# Mutations in a nanobody designed against an Aspergillus NADAR protein

The target was a NADAR domain-containing protein from Aspergillus.

Target sequence: MAQETLLNNRYLANPNIRVTDSHIYFLRGILSNWHPSPEPFTGERALELCLAQLDTLGIPHPAKDAISTRLVESFSFRRGEQWMMAMKAWLFERDSVPLGESVIDKNSVNELQREMLNIKPFPRAADAQRRGLWESALCRIMRTNSPKSQKMLGRKVPNFRDDLWTKASGAIVVAGCVARAEVDDELKGLYLASGQRVFVEGSRRDRVWGVGLDWKSKEILDKTNWRGSNRLGEAHDDAAGMVRAKTRSSEE

Starting nanobody, numbered sequentially along the chain: EVQLVESGGGLVQPGGSLRLSCAASGRDFDDYYFGWFRQAPGQEREFVALITRLTQTADYSDSAKGRFTISRDNAKNTVYLQMNSLKPEDTGVYFCAARGPNDAEWDYWGQGTQVTVSS

Co-folded model of the target and the binder:
């Protein structure tokens, strides 16, 4: 007997989603990894949300006190795509960046972060470590606000292991979605309003993260027609559930 | 509907470890979000850890981060809380809870298992 607060819910009236009793279909807008958050989320929070699961899955990654880990924690992200590609670089680029595994203090990390995000700084030739970092995939991904460029840079991450990425990327994307919802009241509101519905990315061209069908097509309404794994939809399902589980009914 | 039964509590010295288990019975274990909560005498029940259903992504309270690990084994219909580096402040009754994907609240609770951290 759920009275239809859903019929009057402004979050479900969003023109970039298609809502049925059982599903929410999307391609772009706030549910897209390419959508910019109005406020950035931190790498520290997003990494916190996935690091334990990466360890459980046996995914090799830089040490907690490594420079690359501290840099990821210090960065801010406006898009799930940027977060996802930064994490790909963090996992796989490791020894290709001449950083070493040195421990540095927080003020030095903040200064290094500002240096790495400046479009124009050019480390002196004698500072090969800083030059290697500046040219790294991680830092290039963080220096662009274009999700298309972020995706392209992610394809160039050295030492990529598809088997490890397939295992790791689900938890990484969920972490990004949760971190975004914590700083984006519209996404949080949509998650809370979604109810029992399953999120579905209706991309004709993406059979890994989407279902390989256009989100407005009649075919997408029948799951037996789906041609993809819908991994982004599943990530939104988990993120929405986590957000709902942490939100008490009396909180507002 | 799901019924939850916790086990694995006990008395342990500071710095010690315990592994709590939560056996779930009923339908559709895989569809539930699971959490651990704890309650010290005279205190309100507080969140400890949460695990999602699809990717098994976890989140923790500030006091649990780095020391506790929630996990689930869908084949055994069991949720776990590995607790390391235990402190006297961790003393309390630990409850397993379940929440469906559309539930407004944590609707299903176990009876609790006592954890006492004392020298």

All structures and binding effects described here were predicted by computation, not measured.

## Trial 1: L54I

Binder Leu54, in CDR2, lay against target Glu234 and Asp238 and hydrogen-bonded to Asp238 through its backbone. When it came to L54I, predicted binding got better, and the mutation was kept. Ile54 made the same contacts, so these did not explain the gain.

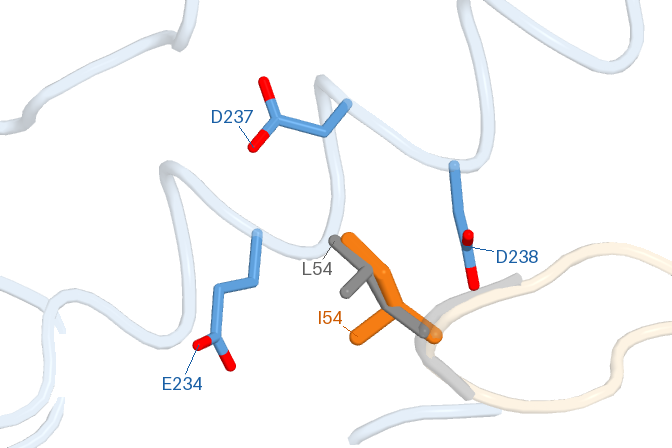
L54I, with the old side chain gray, the new one orange, and target Glu234, Asp237 and Asp238 blue. Throughout, dashed lines are the polar contacts of just the one model drawn; the text goes by what most predictions agree on, which may be fewer bonds.

## Trial 2: T57K

Binder Thr57, in CDR2, rested on target Val174 and Met242. Predicted binding with T57K worsened sharply, and threonine stayed. The variant could not be placed reliably, probably because a long, charged side chain suited this hydrophobic patch poorly.

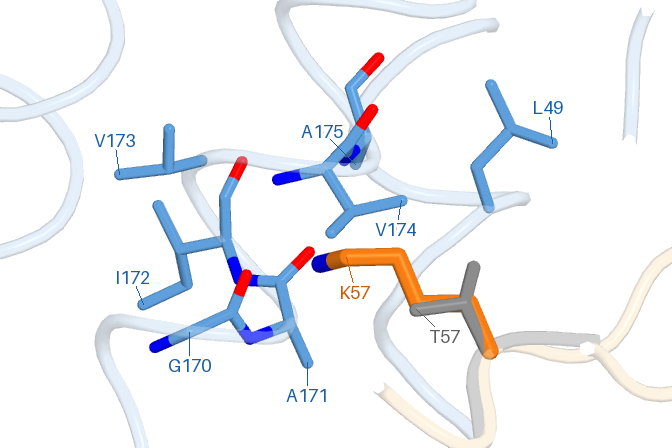
T57K overlaid on the earlier pose, near target Leu49, Ala171 and Val174.

## Trial 3: Q56G and N102Y

In the binder, CDR2 Gln56 grazed target Gln53 and Asp238, while CDR3 Asn102 lay against target Gln196. Together, Q56G and N102Y strongly destabilized the modelled complex and were discarded. No dependable binding geometry emerged. Added loop flexibility or aromatic bulk could have been responsible.

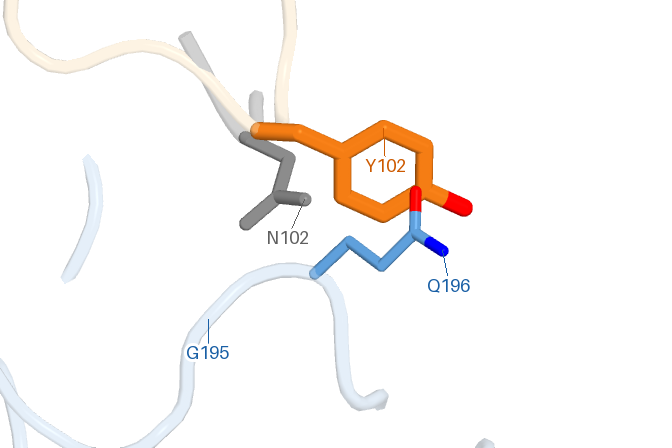
N102Y overlaid on the earlier pose, beside target Gly195 and Gln196.

## Trial 4: R99D

Binder Arg99, in CDR3, packed against target Arg244. With R99D, predicted binding got much worse, and arginine was retained. The variant's placement was uncertain. Although aspartate offered a charge complementary to Arg244, arginine's packing apparently mattered more.

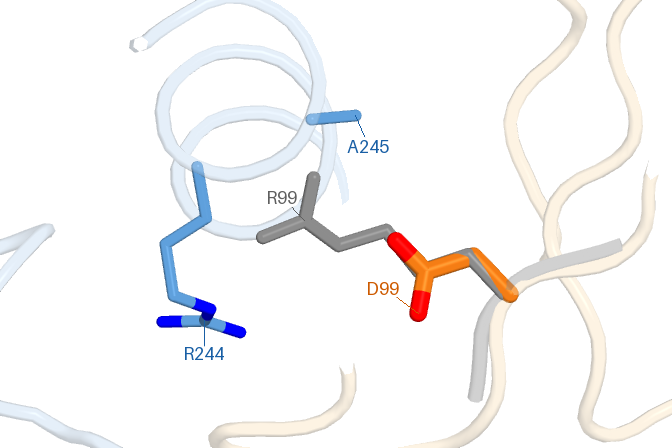
R99D overlaid on the earlier pose, beside target Arg244 and Ala245.

## Trial 5: T57Q and A58G

Binder Thr57 contacted target Val174 and Met242, and its CDR2 neighbor Ala58 brushed target Leu49 and Met242. Computed binding with T57Q and A58G worsened greatly, so neither was kept. The model found no convincing arrangement. Glutamine may have been too long and polar, or glycine may have loosened the backbone.

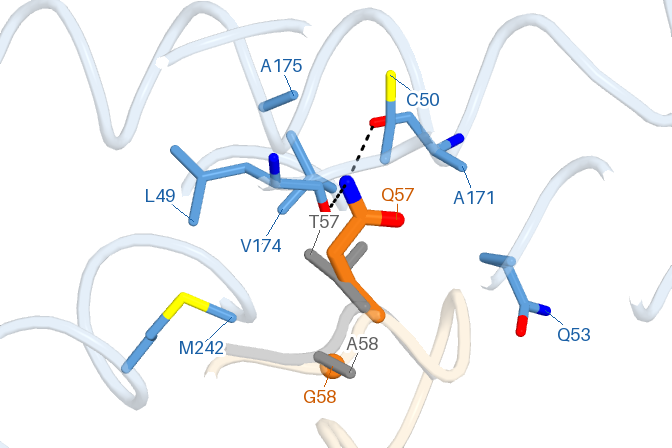
T57Q and A58G, with target residues including Leu49, Val174 and Met242.

## Trial 6: N102T

Binder Asn102 sat against Gln196 in a target loop. N102T markedly destabilized the predicted complex and was dropped. No reliable contacts could be assigned. Threonine branches close to the backbone, which may have hindered the conformation CDR3 needed here.

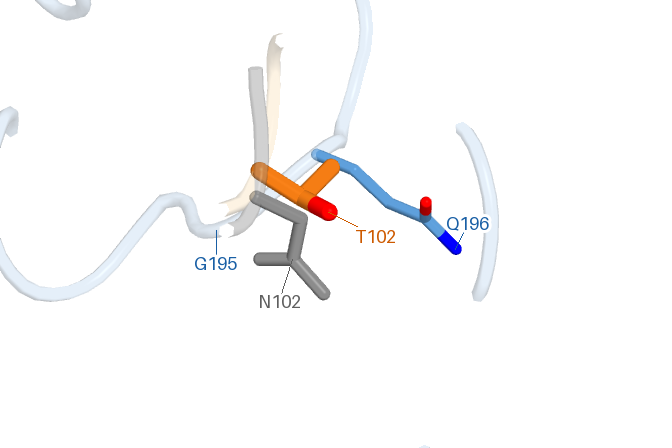
N102T overlaid on the earlier pose, beside target Gly195 and Gln196.

## Trial 7: T55S and T57V

Binder Thr55, in CDR2, touched target Gly170 and Val174 and formed backbone hydrogen bonds to Gln53 and Asp238, plus a side-chain bond to Asp238. Binder Thr57 lay on target Val174 and Met242. With T55S and T57V, predicted binding got better, and both were carried forward.

Ser55 met target Ala171 and, of those hydrogen bonds, kept only the backbone bond to Asp238. Val57 nestled against target Leu49, Ala171 and Val174. Elsewhere, binder Gln56 settled against target Gln53, and binder Glu105 approached the like-charged target Glu252. Valine, shaped like threonine but nonpolar, plausibly suited the hydrophobic patch, although neither mutation was tested alone.

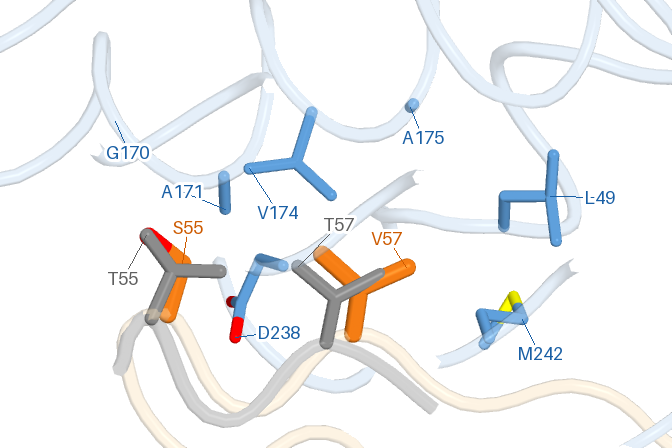
T55S and T57V, with target residues including Leu49, Ala171, Val174 and Asp238.

## Trial 8: A58P

Binder Ala58 made only glancing contact with target Glu48, Leu49 and Met242. Modelled binding with A58P worsened severely, and alanine remained. The variant had no trustworthy pose. Proline restricts the backbone and lacks an amide hydrogen, and either feature could have disrupted this stretch of CDR2.

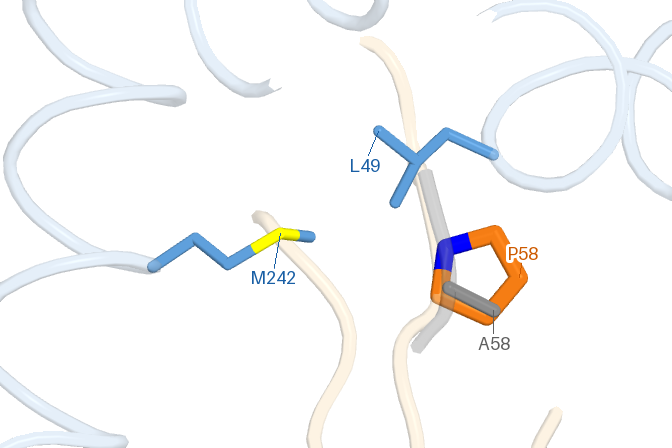
A58P, with target Leu49 and Met242.

## Trial 9: V57S

Binder Val57 was seated against target Leu49, Ala171 and Val174. V57S greatly destabilized the computed complex, so valine stayed. The binding mode became uncertain, probably because the small, polar serine covered too little of the hydrophobic surface.

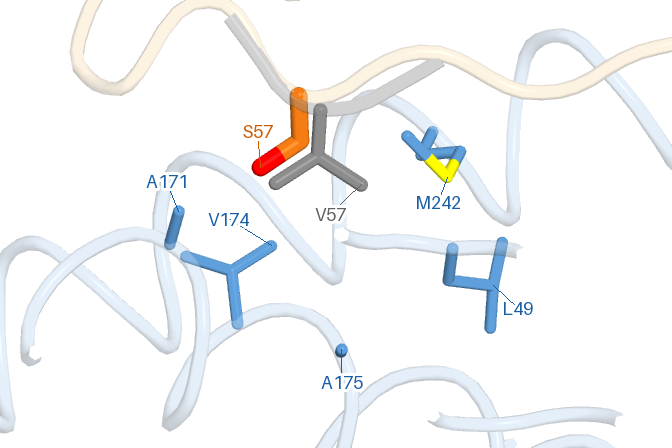
V57S, with target residues including Leu49, Ala171 and Val174.

## Trial 10: Y33K

Binder Tyr33, in CDR1, lay over target Gly241 and hydrogen-bonded to the backbone of Asp237. When it came to Y33K, predicted binding got far worse, and the mutation was rejected. The nanobody could not be positioned with confidence. Glycine leaves room on a helix for a flat ring, which a flexible lysine presumably could not replace.

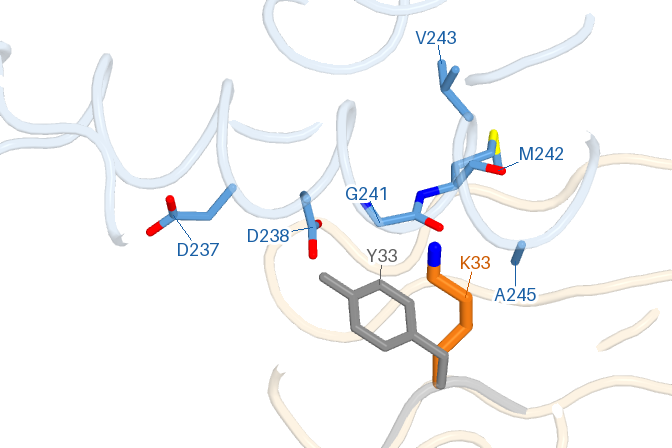
Y33K overlaid on the earlier pose, near target Asp237, Asp238 and Gly241.

## Trial 11: N102G

Binder Asn102 still rested on target Gln196. Predicted binding with N102G improved, giving a new best design so far. Gly102 only skimmed target Gly195, Gln196 and Arg244. Binder Ser55 gained contact with target Gly170, and binder Glu105 was no longer near target Glu252. Glycine may have let CDR3 relax and eased that repulsion.

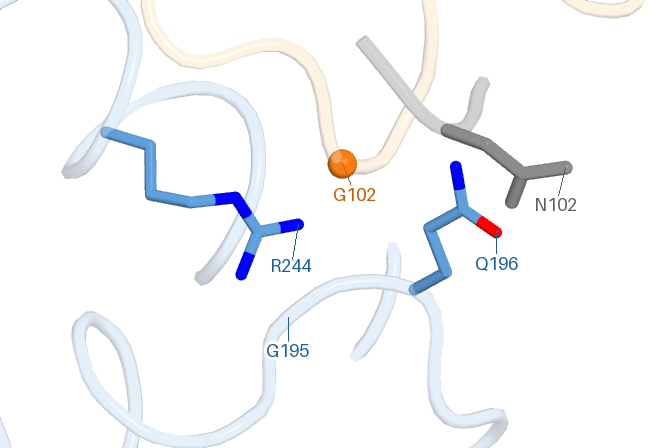
N102G, with target Gly195, Gln196 and Arg244.

## Trial 12: Q56G and W106Y

Binder Gln56 lightly touched target Gln53 and Asp238, and CDR3 Trp106 covered target Ala245. Q56G with W106Y strongly destabilized the modelled complex, and both were discarded.

Gly56 kept the same faint contacts, whereas Tyr106 scarcely reached Ala245. Binder Ser55 shifted from target Gly170 to Val174 and gained a hydrogen bond to Asp238, and binder Val57 reached target Met242. However, binder Leu50 lost contact with target Lys246, and binder Pro101 lost a backbone hydrogen bond to target Arg244. The smaller ring may have weakened packing along this helix, but its effect could not be separated from that of Q56G.

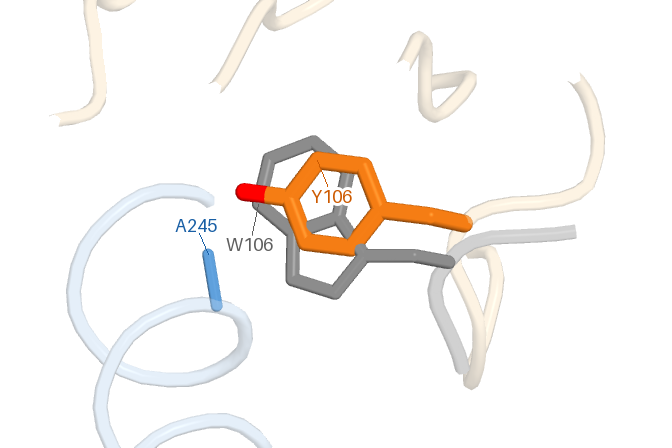
W106Y, with target Ala245.

## Trial 13: R99K

In the best design so far, binder Arg99 leaned on target Ala245. With R99K, computed binding got much worse, and arginine was kept. Lys99 also touched Ala245, leaving the loss unexplained by contacts. Because charge was conserved, arginine's broad guanidinium group may have been what mattered.

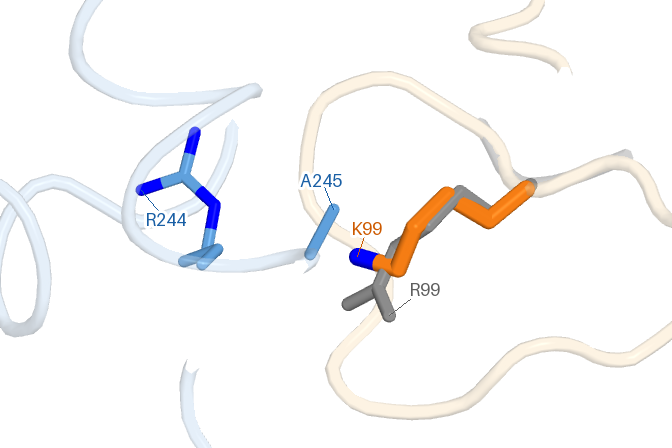
R99K, with target Arg244 and Ala245.

## Trial 14: T52S and E105S

Binder Thr52, in CDR2, hydrogen-bonded to target Asp238 and packed against it and Met242, while CDR3 Glu105 grazed target Ser249. Predicted binding with T52S and E105S improved, and both were kept.

Ser52 preserved the hydrogen bond and the Met242 contact, and Ser105 had no persistent target partner. Binder Tyr33 gained packing against target Asp238 and a hydrogen bond to its backbone, and binder Leu50 reached target Ala245. Binder Ser55 and Asp59 lost contact with target Gly170 and Met242, respectively. Extra room at position 52, removal of charge at 105, or both may have helped.

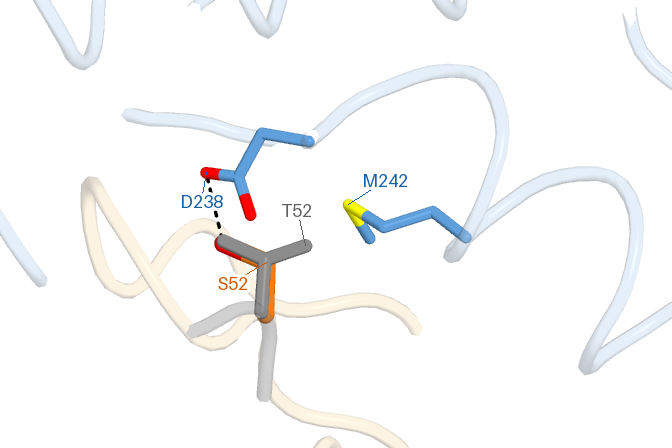
T52S, with target Asp238 and Met242.

## Final design and target preferences

The best design overall carried T52S, L54I, T55S, T57V, N102G and E105S, and was predicted to bind far better than the starting nanobody.

Final sequence: EVQLVESGGGLVQPGGSLRLSCAASGRDFDDYYFGWFRQAPGQEREFVALISRISQVADYSDSAKGRFTISRDNAKNTVYLQMNSLKPEDTGVYFCAARGPGDASWDYWGQGTQVTVSS

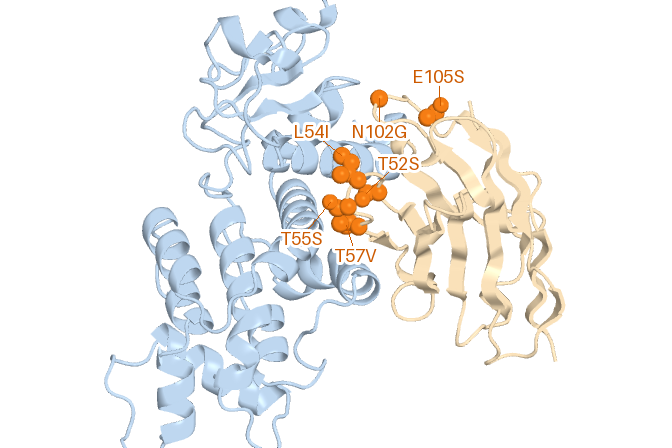
The final complex, with the target pale blue, the binder pale orange and side chains that differ from the start as orange spheres.

The predictions favored an interface built around CDR2. Binder Ser52 and the backbone of residues 53–55 hydrogen-bonded to target Asp238, with isoleucine preferred over leucine at 54. Position 57 called for a compact, branched side chain against target Leu49, Ala171, Val174 and Met242. Binder Leu50 added hydrophobic packing, and salt bridges joined binder Asp59 to target Arg45 and Lys246, and binder Lys65 to target Glu48, although these positions were never varied.

Outside CDR2, the predictions favored binder Tyr33 over target Gly241, arginine specifically at 99, and glycine at 102. Support for binder Ser52, Ser55, Gln56, Ser105 and Trp106 came only from paired mutations. The models argued against lysine at 33, long polar or very small side chains at 57, proline at 58, aspartate or lysine at 99, and threonine or possibly a bulky ring at 102.